# An antibody Fv against a DUF2188 domain-containing protein

The surface covered by this antibody belonged to a DUF2188 domain-containing protein from Rhodospirillaceae. It spanned one face of a helix and the neighbouring strands and loops, with aromatic and aliphatic side chains lying between an acidic patch and a more basic one.

Target sequence: MSRNSTNPIFWVSPHFDEWQVQTDGTDRPEALFDAKEDAVEWACRVAQHRSPGIVRVVDYHGNITSQFFFADMAGDQDRRPAA

Starting design: VH: QVQLVQSGAEVKKPGSSVKVSCKASGGISEYLVISWVRQAPGQGLEWMGGIIFVFDEANYAQKFQGRVTITADESTSTAYMELSSLRSEDTAVYYCARGRRGGWKRNHFRIWGQGTMVTVSS VL: DIQMTQSPSTLSASVGDRVTITCRASQSISKYLAWYQQKPGKAPKLLIYKASTLQSGVPSRFSGSGSGTEFTLTISSLQPDDFATYYCQQYNSVPPTFGGGTKVEIK

Predicted complex (target, then binder):
């Protein structure tokens, strides 16, 4: 089992009076949402689509309050080696 | 900073098709949702449809169902809107626009392209 | 589809006037209403979202209020730059729909 792969992390965080979704370590455009639930739903949809991936929800202090893990085996594309 | 740049003005005959491009610049990802809104001369704004790039998922206003096709090329960050069977009442400025959200619901339009005038005349 | 009814369709005003534009939705849209300003030959510009939140860079003389089915845009003291057409737009439900516009003209 490899521990060296880097799963994309999608951060859901407060942004003033809104919520944002950002991909960890990139300058990709941010998505902003009026409600936390909408931000979480979007992040999870993206993480599922691009599985494997991690959604991390943080509070105003930067503490992770929820985490969702998306494996590449269920409801996703086949990862079998070429062959 | 995302910017939307559209293709140039078009003059078309009735019965033909037009394809307008909308290139998003300034960093684009799976969060990109582009809508198309048109405005006939002296008239109001009308949403035609849009596309979520990451899912290649288009959605259309019922009025345009069957005549409009919206596509995206994620590698070039470009959306396309093609309107077929053109009539004189399709003469309008066609805008692409983007909000802050990654989905269909609760999306207002913060960033607009410059608009593309399409004139349909015999 | 949610119908947006905007009034008045045209409004004549002088610099310094307080201007109020109303927008009514055919069913509740909560607070999910945006206001746009459009000048001839230009794309619409977002002024207000979530009924009352000013977009960055918009002068504080613009304000919005309302929830549910009735909303207002107010310009507290009209400036020469404010002569334009204003549109409301609901964004609670798909398809997003626009009001018919209010043209604010110099008296």
């Amino acid at each position: 089992m490899s521990r060296n792969s880097t799963n994309p992390i999608f951060w859901v965080s407060p942004h003033f009076d809104e919520w944002q979704v950002q991909t960890d370590g990139t300058d990709r455009p941010e998505a902003l949402f009026d409600a936390k639930e909408d931000a979480v739903e979007w992040a999870c949809r993206v993480a599922q689509h691009r599985s494997p991936g991690i959604v991390r929800v943080v509070d105003y202090h930067g503490n992770i309050t929820s985490q969702f893990f998306f494996a590449d085996m269920a409801g996703d594309q086949d990862r079998r080696p070429a062959a | 900073q995302v910017q939307l740049v559209q293709s140039g003005a078009e003059v078309k005959k009735p019965g033909s098709s037009v394809k307008v491009s909308c290139k998003a610049s300034g960093g684009i990802s799976e969060y990109l949702v582009i809508s198309w809104v048109r405005q006939a001369p002296g008239q109001g704004l009308e949403w035609m449809g849009g596309i979520i790039f990451v899912f290649d998922e288009a959605n259309y206003a019922q009025k345009f169902q069957g005549r409009v096709t919206i596509t995206a090329d994620e590698s070039t960050s470009t959306a396309y809107m093609e309107l077929s069977s053109l009539r004189s009442e399709d003469t309008a400025v066609y805008y692409c626009a983007r909000g802050r959200r990654g989905g269909w619901k609760r999306n207002h339009f913060r960033i607009w392209g410059q608009g593309t005038m399409v004139t349909v005349s015999s | 589809d949610i119908q947006m009814t905007q009034s008045p369709s045209t409004l004549s005003a002088s610099v310094g006037d307080r201007v109020t534009i109303t927008c009514r939705a055919s069913q509740s849209i909560s607070k999910y209403l945006a206001w746009y300003q459009q000048k001839p030959g230009k794309a619409p510009k977002l002024l207000i979202y979530k009924a009352s939140t000013l977009q960055s860079g918009v002068p504080s003389r613009f304000s919005g209020s309302g929830s549910g089915t009735e909303f207002t845009l107010t310009i507290s003291s009209l400036q020469p730059d404010d002569f334009a057409t204003y549109y409301c737009q609901q964004y609670n439900s798909v398809p997003p729909t626009f009001g018919g516009g209010t043209k604010v003209e110099i008296k």

All structures were computed, and every change in binding described here was predicted rather than measured. Residues are numbered sequentially along each chain, not by an antibody scheme. Binder residues carry VH or VL, and all others belong to the target. Each step made substitutions in the parent, the best design up to that point.

## Step 1

Given VH Ile28Thr and VH Gly103Trp, the variant was expected to bind better than the starting design. VH Gly103, in CDR-H3, had only grazed target Trp42. The tryptophan lay against Phe33, Asp38, Glu41, Trp42 and Arg45 and hydrogen-bonded to Glu41. An indole suits such a surface, offering a broad face to aromatic rings and to the carbon stems of charged side chains.

In CDR-H1, VH Thr28 gave up the isoleucine's faint contact with Pro29. The antibody shifted, adding a hydrogen bond from the VH Gly102 backbone to Trp42 and a salt bridge from VH Lys105 to Glu41. The tryptophan offered a plausible explanation but was not tested alone. Both substitutions were carried forward.

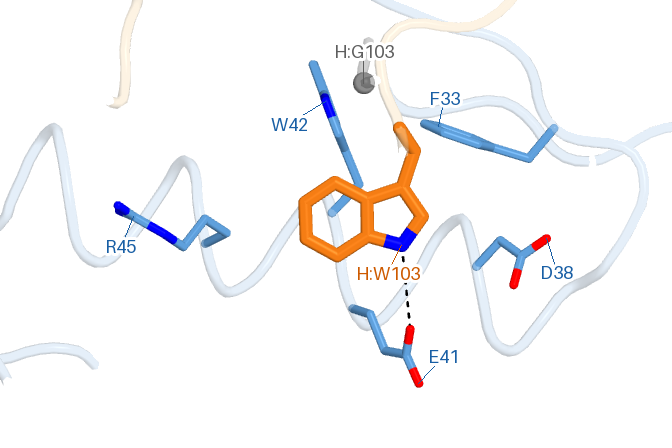
VH Gly103Trp is shown with target Phe33, Asp38, Glu41, Trp42 and Arg45, the old side chain in gray, the new in orange and the target's residues in blue. Here and below, any dashes link polar atoms that lie close in one sampled model; only those that persist from model to model count as bonds in the text.

## Step 2

Carrying VH Arg101Gln and VH Trp103Ser, the modelled complex appeared less stable than the parent's. VH Arg101, in CDR-H3, had formed salt bridges with target Glu18 and Asp34, hydrogen-bonded to the Leu32 backbone and rested on Leu32 and Phe33. Neutral glutamine kept only the Phe33 contact, while the small serine scarcely reached Trp42. Lost charge pairing and lost buried surface probably both mattered, and the parent was retained.

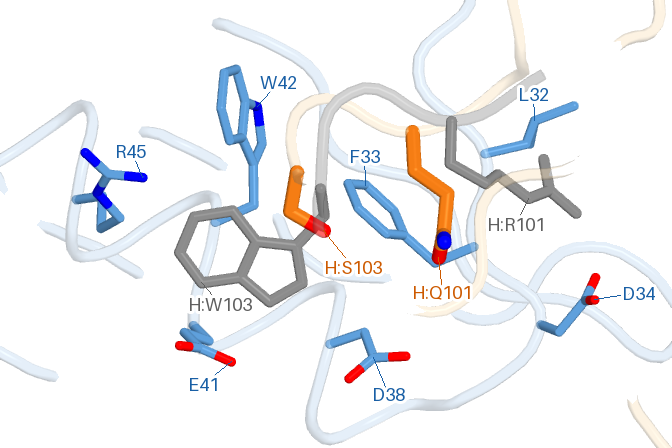
VH Arg101Gln and VH Trp103Ser are shown with target Leu32, Phe33, Asp34, Asp38, Glu41, Trp42 and Arg45.

## Step 3

Compared with the parent, the binder carrying VH Tyr31Thr and VH Arg106Trp showed a large loss of predicted affinity. VH Tyr31, in CDR-H1, had hydrogen-bonded to target Glu30 and Arg50 and leaned on Trp42 and Val46. The shorter threonine touched Glu30 and Trp42 without those bonds. In CDR-H3, VH Trp106 still met Asp38 but could not replace the arginine's salt bridges to Glu37 and Asp38. The antibody shifted and found new contacts, apparently too little to compensate. Neither substitution was kept.

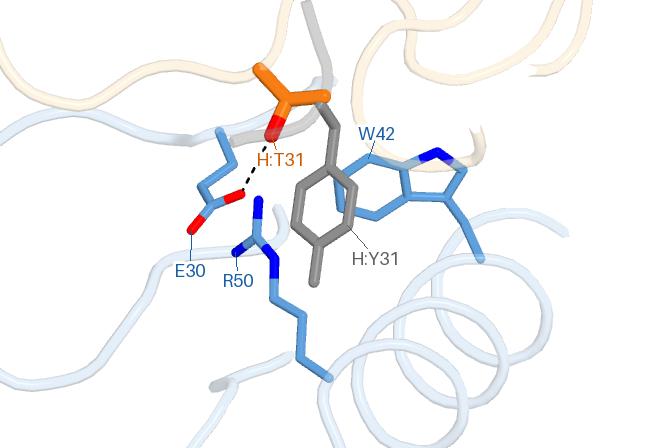
VH Tyr31Thr is shown with target Glu30, Trp42 and Arg50, the old binder laid onto the new pose.

## Step 4

Swapping in VH Phe55Met and VL Lys50Leu was predicted to leave a far weaker binder, so the parent stayed. VH Phe55, in CDR-H2, had covered target Arg45, Val46 and His49, and VL Lys50, in CDR-L2, had formed a salt bridge with Asp34. The variant could not be placed reliably, leaving its contacts unknown. Trading a rigid ring for a flexible chain and removing a complementary charge could each have hurt.

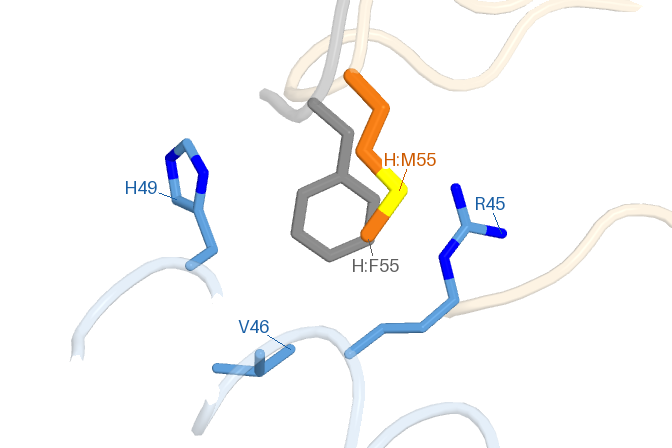
VH Phe55Met is shown with target Arg45, Val46 and His49.

## Step 5

VH Phe55Leu with VH Trp103Gly was a large loss for computed binding. Leucine preserved the phenylalanine's contacts with target Arg45, Val46 and His49, whereas glycine only brushed Phe33 and Trp42. The antibody moved, breaking the links from VH Tyr31 to Arg50 and from VH Lys105 to Glu41. The contacts suggested that removing the indole was costly, although the leucine may have contributed. The pair was discarded.

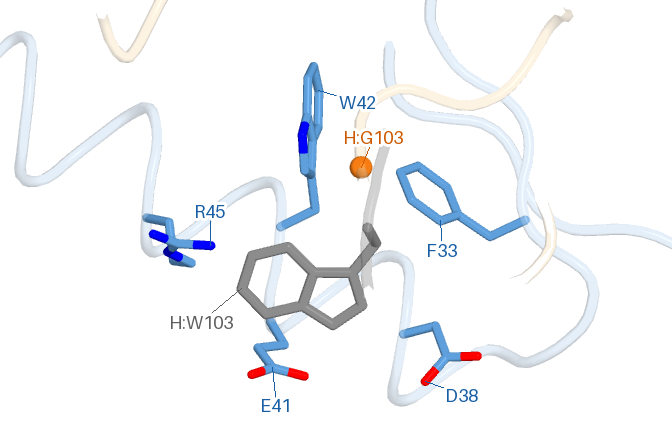
VH Trp103Gly is shown with target Phe33, Asp38, Glu41, Trp42 and Arg45.

## Step 6

With VH Glu57Asp and VH Arg106Ile, the variant was expected to fall far short of the parent and was dropped. VH Glu57, in CDR-H2, had formed a salt bridge with target Arg45, while VH Arg106 had touched Ala35 and paired with Glu37 and Asp38. Aspartate keeps the charge but shortens the reach, and isoleucine offers carboxylates no partner. With no dependable model of the complex, both explanations remained conjecture.

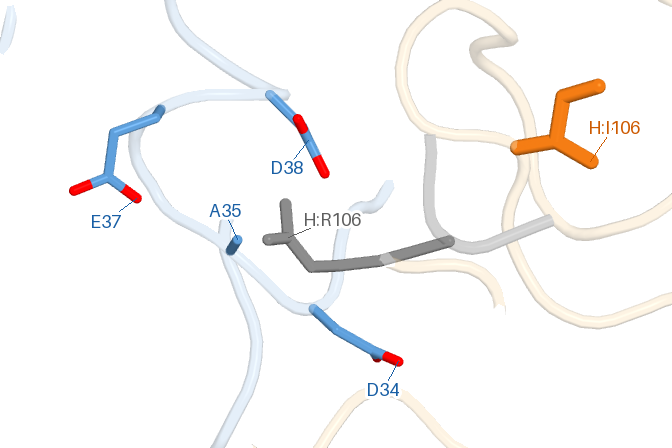
VH Arg106Ile is shown with target Asp34, Ala35, Glu37 and Asp38.

## Step 7

With VH Phe55Trp and VL Tyr32Arg, the predicted complex looked much less stable than the parent's. The tryptophan met the same helix residues as the phenylalanine. In CDR-L1, the arginine kept the tyrosine's contact with target Asp34 and added a salt bridge to it. However, VH Arg101 lost its hold on Asp34 and Phe33, and VH Trp103 lost its hydrogen bond to Glu41. The arginines may have competed for the aspartate, so that a new salt bridge merely displaced an old one. The parent stood.

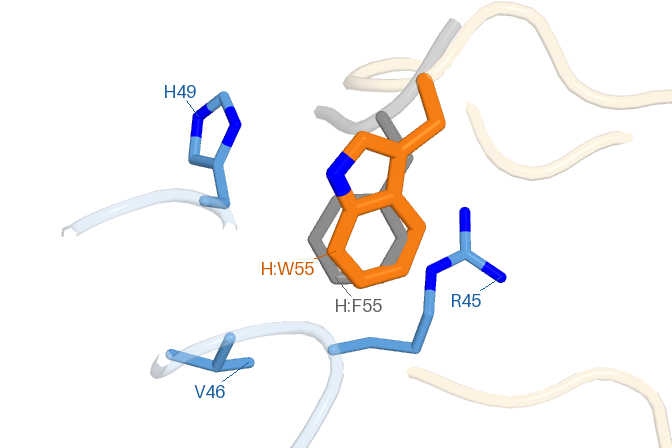
VH Phe55Trp is shown with target Arg45, Val46 and His49.

## Step 8

Relative to the parent, the binder with VH Asp56Gly and VH Lys105Asn showed a steep fall in computed affinity and was set aside. VH Asp56, in CDR-H2, had made no lasting target contact, while VH Lys105, in CDR-H3, had formed salt bridges with Glu37 and Glu41. No trustworthy binding arrangement emerged. Asparagine removed a charge and glycine might have loosened CDR-H2, but their effects could not be separated.

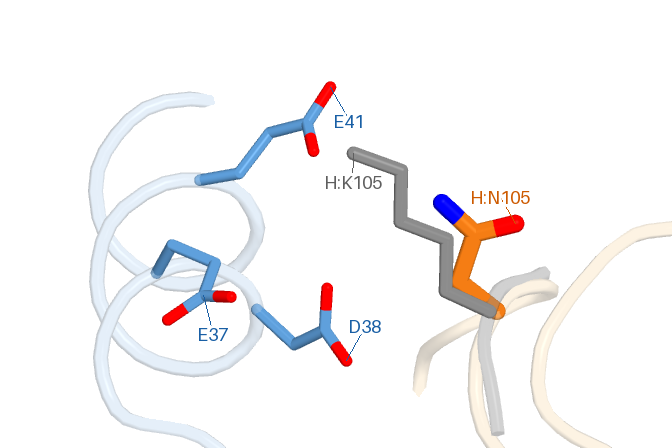
VH Lys105Asn is shown with target Glu37, Asp38 and Glu41.

## Step 9

Introducing VH Arg101Ile and VH Arg106Thr was predicted to weaken binding greatly. Between them, these arginines had paired with target Glu18, Asp34, Glu37 and Asp38. Short, neutral side chains could supply neither their reach nor their charge, which probably left CDR-H3 poorly matched to the acidic patch. The variant's position on the target was too uncertain to confirm this, and the parent remained.

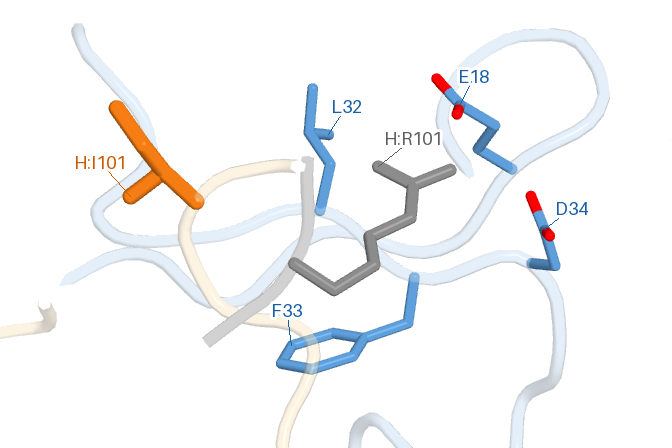
VH Arg101Ile is shown with target Glu18, Leu32, Phe33 and Asp34, the variant laid onto the earlier design's pose.

## Step 10

VH Tyr31Gly with VL Lys50Tyr was a heavy loss for predicted binding. Glycine removed the side chain that had lain against target Trp42 and Val46 and hydrogen-bonded to target Glu30 and Arg50. The new VL tyrosine lacked the charge for the lysine's salt bridge to Asp34. Both chains may therefore have lost a foothold, though no reliable structure was obtained. Neither substitution went forward.

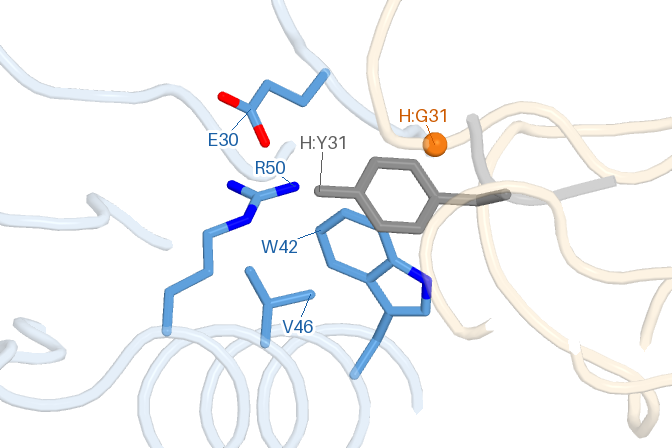
VH Tyr31Gly is shown with target Glu30, Trp42, Val46 and Arg50.

## Step 11

Given VH Phe55Trp and VH Arg101Tyr, the variant was expected to bind less well than the parent. The larger VH Trp55 added target Trp42 to the phenylalanine's contacts. VH Tyr101 lay along Glu18, Leu32, Phe33 and Asp34 and hydrogen-bonded to Glu18, but forfeited the arginine's salt bridges. VH Arg100 gained a bridge to Glu18, while Glu41 lost its polar links to VH Trp103 and VH Lys105. Extra aromatic contact apparently did not repay these losses, and the parent was kept.

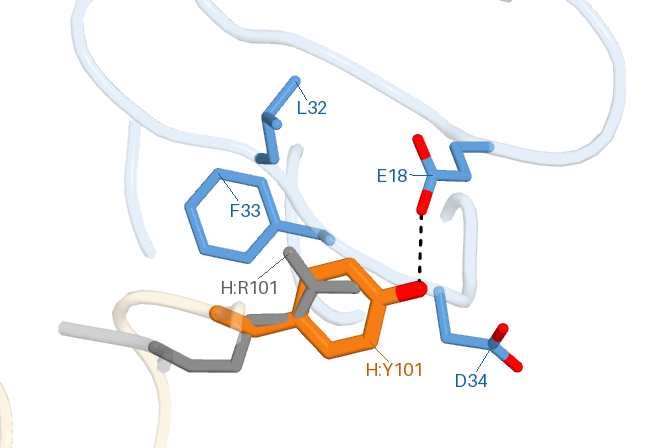
VH Arg101Tyr is shown with target Glu18, Leu32, Phe33 and Asp34.

## Step 12

Carrying VH Gly27Phe and VH Trp104Leu, the modelled complex appeared more stable than the parent's. Neither position, in CDR-H1 and CDR-H3 respectively, touched the target consistently before or after. Elsewhere, VH Tyr31 settled against target Glu30, VH Phe55 reached Trp42, and the VH Val54 backbone hydrogen-bonded to His49. Hydrogen bonds from VH Arg101 to Leu32 and from VH Trp103 to Glu41 disappeared. These exchanges did not clearly explain the gain, which may have reflected loop shape. The variant became the parent.

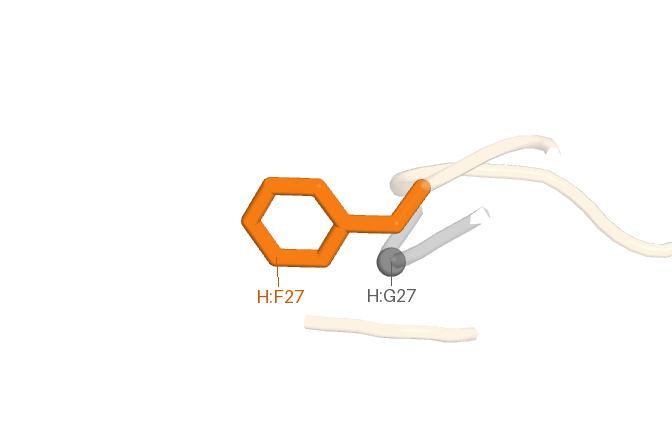
VH Gly27Phe is shown with the old binder laid onto the new pose and no target residue close enough to draw.

## Step 13

Against this parent, the binder carrying VH Lys105Asn and VL Tyr32Asn showed about the same predicted affinity. The lysine's salt bridges to target Asp38 and Glu41 vanished, and VL Asn32 only skimmed Asp34, where the tyrosine had rested. VH Arg106 moved its salt bridge from Asp38 to Asp34, perhaps compensating in part. The lysine thus seemed dispensable here, which cautioned against blaming it alone for step 8. The parent was unchanged.

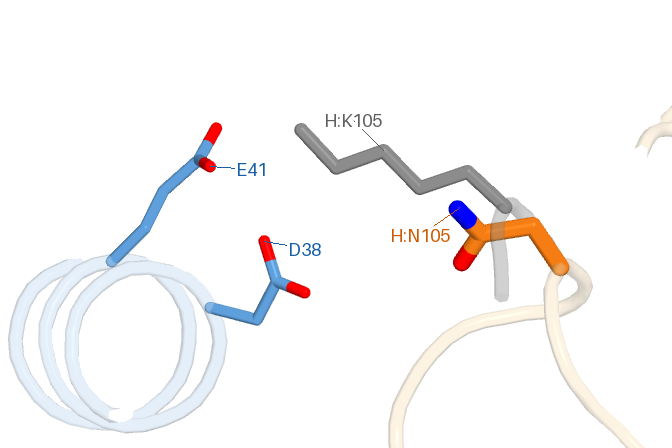
VH Lys105Asn is shown with target Asp38 and Glu41.

## Step 14

Swapping in VH Arg100Phe and VL Tyr32Arg was expected to leave a much weaker binder. VH Arg100, in CDR-H3, had lain against target Leu32 and shared a backbone hydrogen bond with it, and VL Tyr32 had contacted Asp34. The variant had no convincing placement, so contacts could not explain the result. VL Tyr32Arg had also featured in the loss at step 7, but never alone. The pair was rejected.

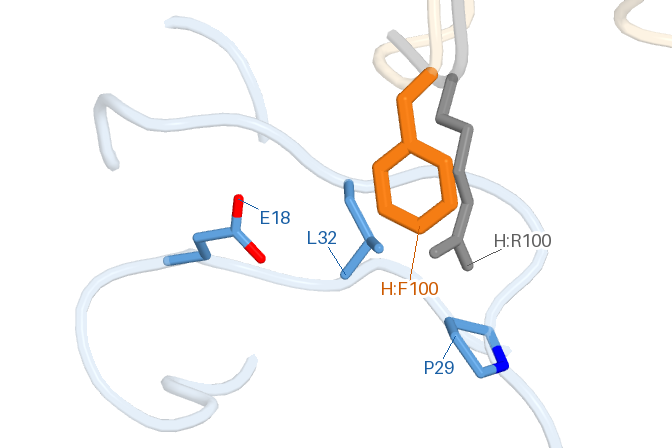
VH Arg100Phe is shown with target Glu18, Pro29 and Leu32.

## Step 15

VH Arg100Pro with VH Trp103Pro was a large loss for modelled binding. VH Pro100 lost both the contact and the backbone hydrogen bond with target Leu32, and VH Pro103 reduced the indole's broad footprint to a slight touch on Trp42. The VH Gly102 hydrogen bond to Trp42 also went. Proline lacks a backbone NH and restricts the chain, so it may have distorted CDR-H3 as well. The parent was retained.

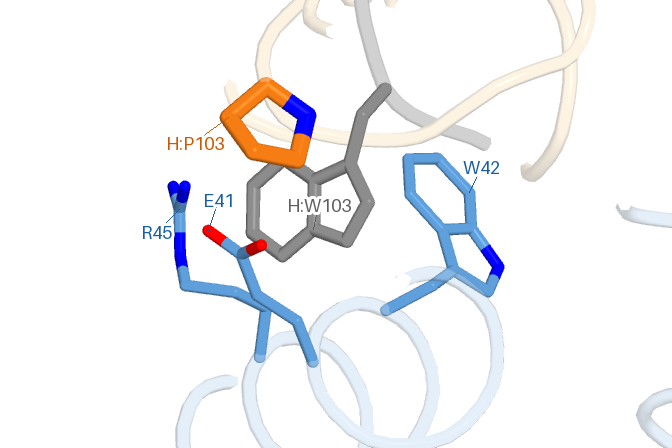
VH Trp103Pro is shown with target Glu41, Trp42 and Arg45, the old binder laid onto the new pose.

## Step 16

With VH Phe27Gly and VH Ile34Val, the variant was expected to surpass the parent in binding. Neither CDR-H1 position made sustained target contact in either form. Yet VH Arg100 exchanged its backbone bond with Leu32 for salt bridges to Glu18 and Asp34, while VH Arg101 released Glu18 and hydrogen-bonded to the backbone of target Glu30. The benefit was presumably indirect. This variant became the parent, restoring the original VH Gly27 while keeping VH Leu104.

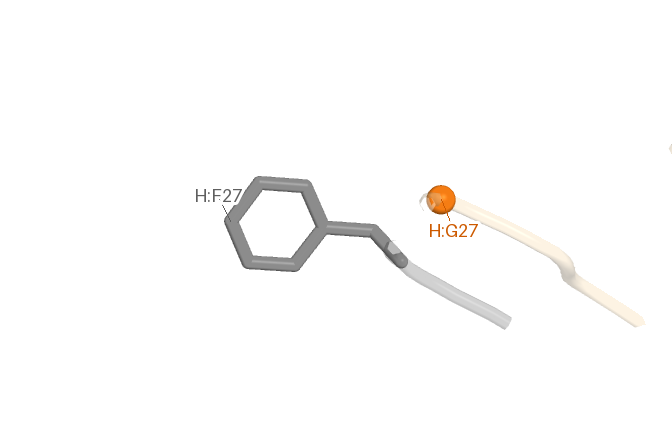
VH Phe27Gly is shown with no target residue close enough to draw.

## Step 17

Carrying VH Arg100Leu and VH Trp103Phe, the computed complex appeared less stable than the parent's. Leucine lay against target Leu32 and restored the backbone bond there, but could not pair with Glu18 or Asp34. Phenylalanine still met Phe33, Glu41, Trp42 and Arg45. Smaller and lacking the indole NH, it lost the contact with Asp38 and the hydrogen bond to that residue's backbone. Either substitution could have caused the decline, and neither was kept.

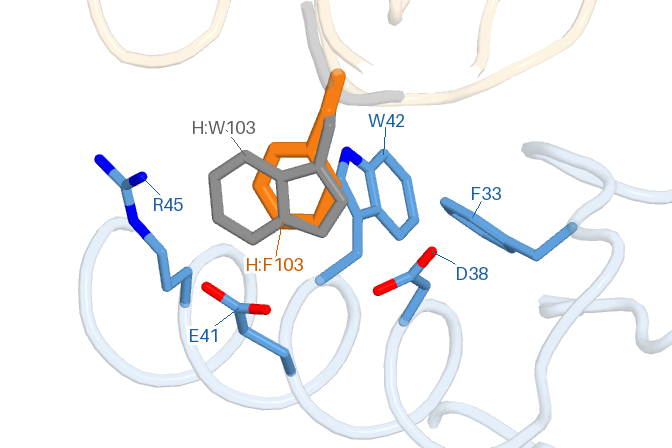
VH Trp103Phe is shown with target Phe33, Asp38, Glu41, Trp42 and Arg45.

## The final design

The best design came from step 16 and was predicted to bind far better than the start. It carried VH Ile28Thr, VH Ile34Val, VH Gly103Trp and VH Trp104Leu, with VL unchanged.

Final design: VH: QVQLVQSGAEVKKPGSSVKVSCKASGGTSEYLVVSWVRQAPGQGLEWMGGIIFVFDEANYAQKFQGRVTITADESTSTAYMELSSLRSEDTAVYYCARGRRGWLKRNHFRIWGQGTMVTVSS VL: DIQMTQSPSTLSASVGDRVTITCRASQSISKYLAWYQQKPGKAPKLLIYKASTLQSGVPSRFSGSGSGTEFTLTISSLQPDDFATYYCQQYNSVPPTFGGGTKVEIK

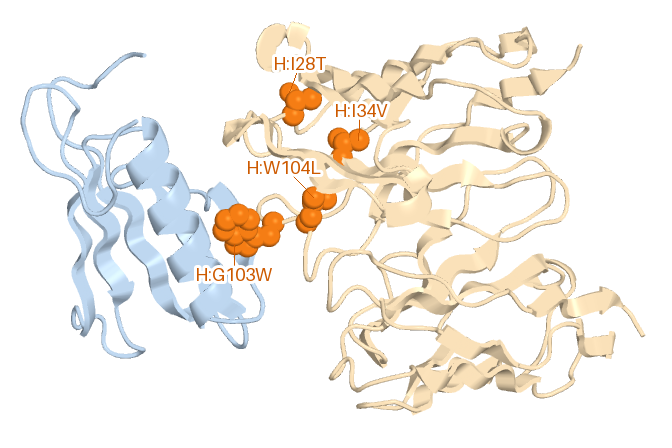
The whole final complex is shown with the target in pale blue, the binder in pale orange and the side chains that differ from the start as orange spheres.

## What this target wants from a binder

The predictions favored aromatic side chains against the target's helix. These were a tryptophan at VH 103 spanning Phe33, Asp38, Glu41, Trp42 and Arg45, a tyrosine at VH 31 meeting Trp42, Val46 and Arg50, and a phenylalanine at VH 55 over Arg45, Val46 and His49.

Around those rings they favored complementary charge. VH Arg100, VH Arg106 and VL Lys50 faced the acidic patch of Glu18, Asp34 and Asp38, with VH Arg101 bonding to nearby target backbone. VH Glu30 and VH Glu57 paired with target Arg50 and Arg45 respectively. VH Lys105 appeared more negotiable, and loop positions outside the contact surface were worth varying.

The predictions disfavored variants that shrank those aromatic side chains, enlarged VH Phe55, neutralized the contacting CDR-H3 arginines, put prolines in that loop or added an arginine at VL 32. Because substitutions always came in pairs, each preference remained an inference, firmest where different replacements agreed, as at VH 103 and VH 106.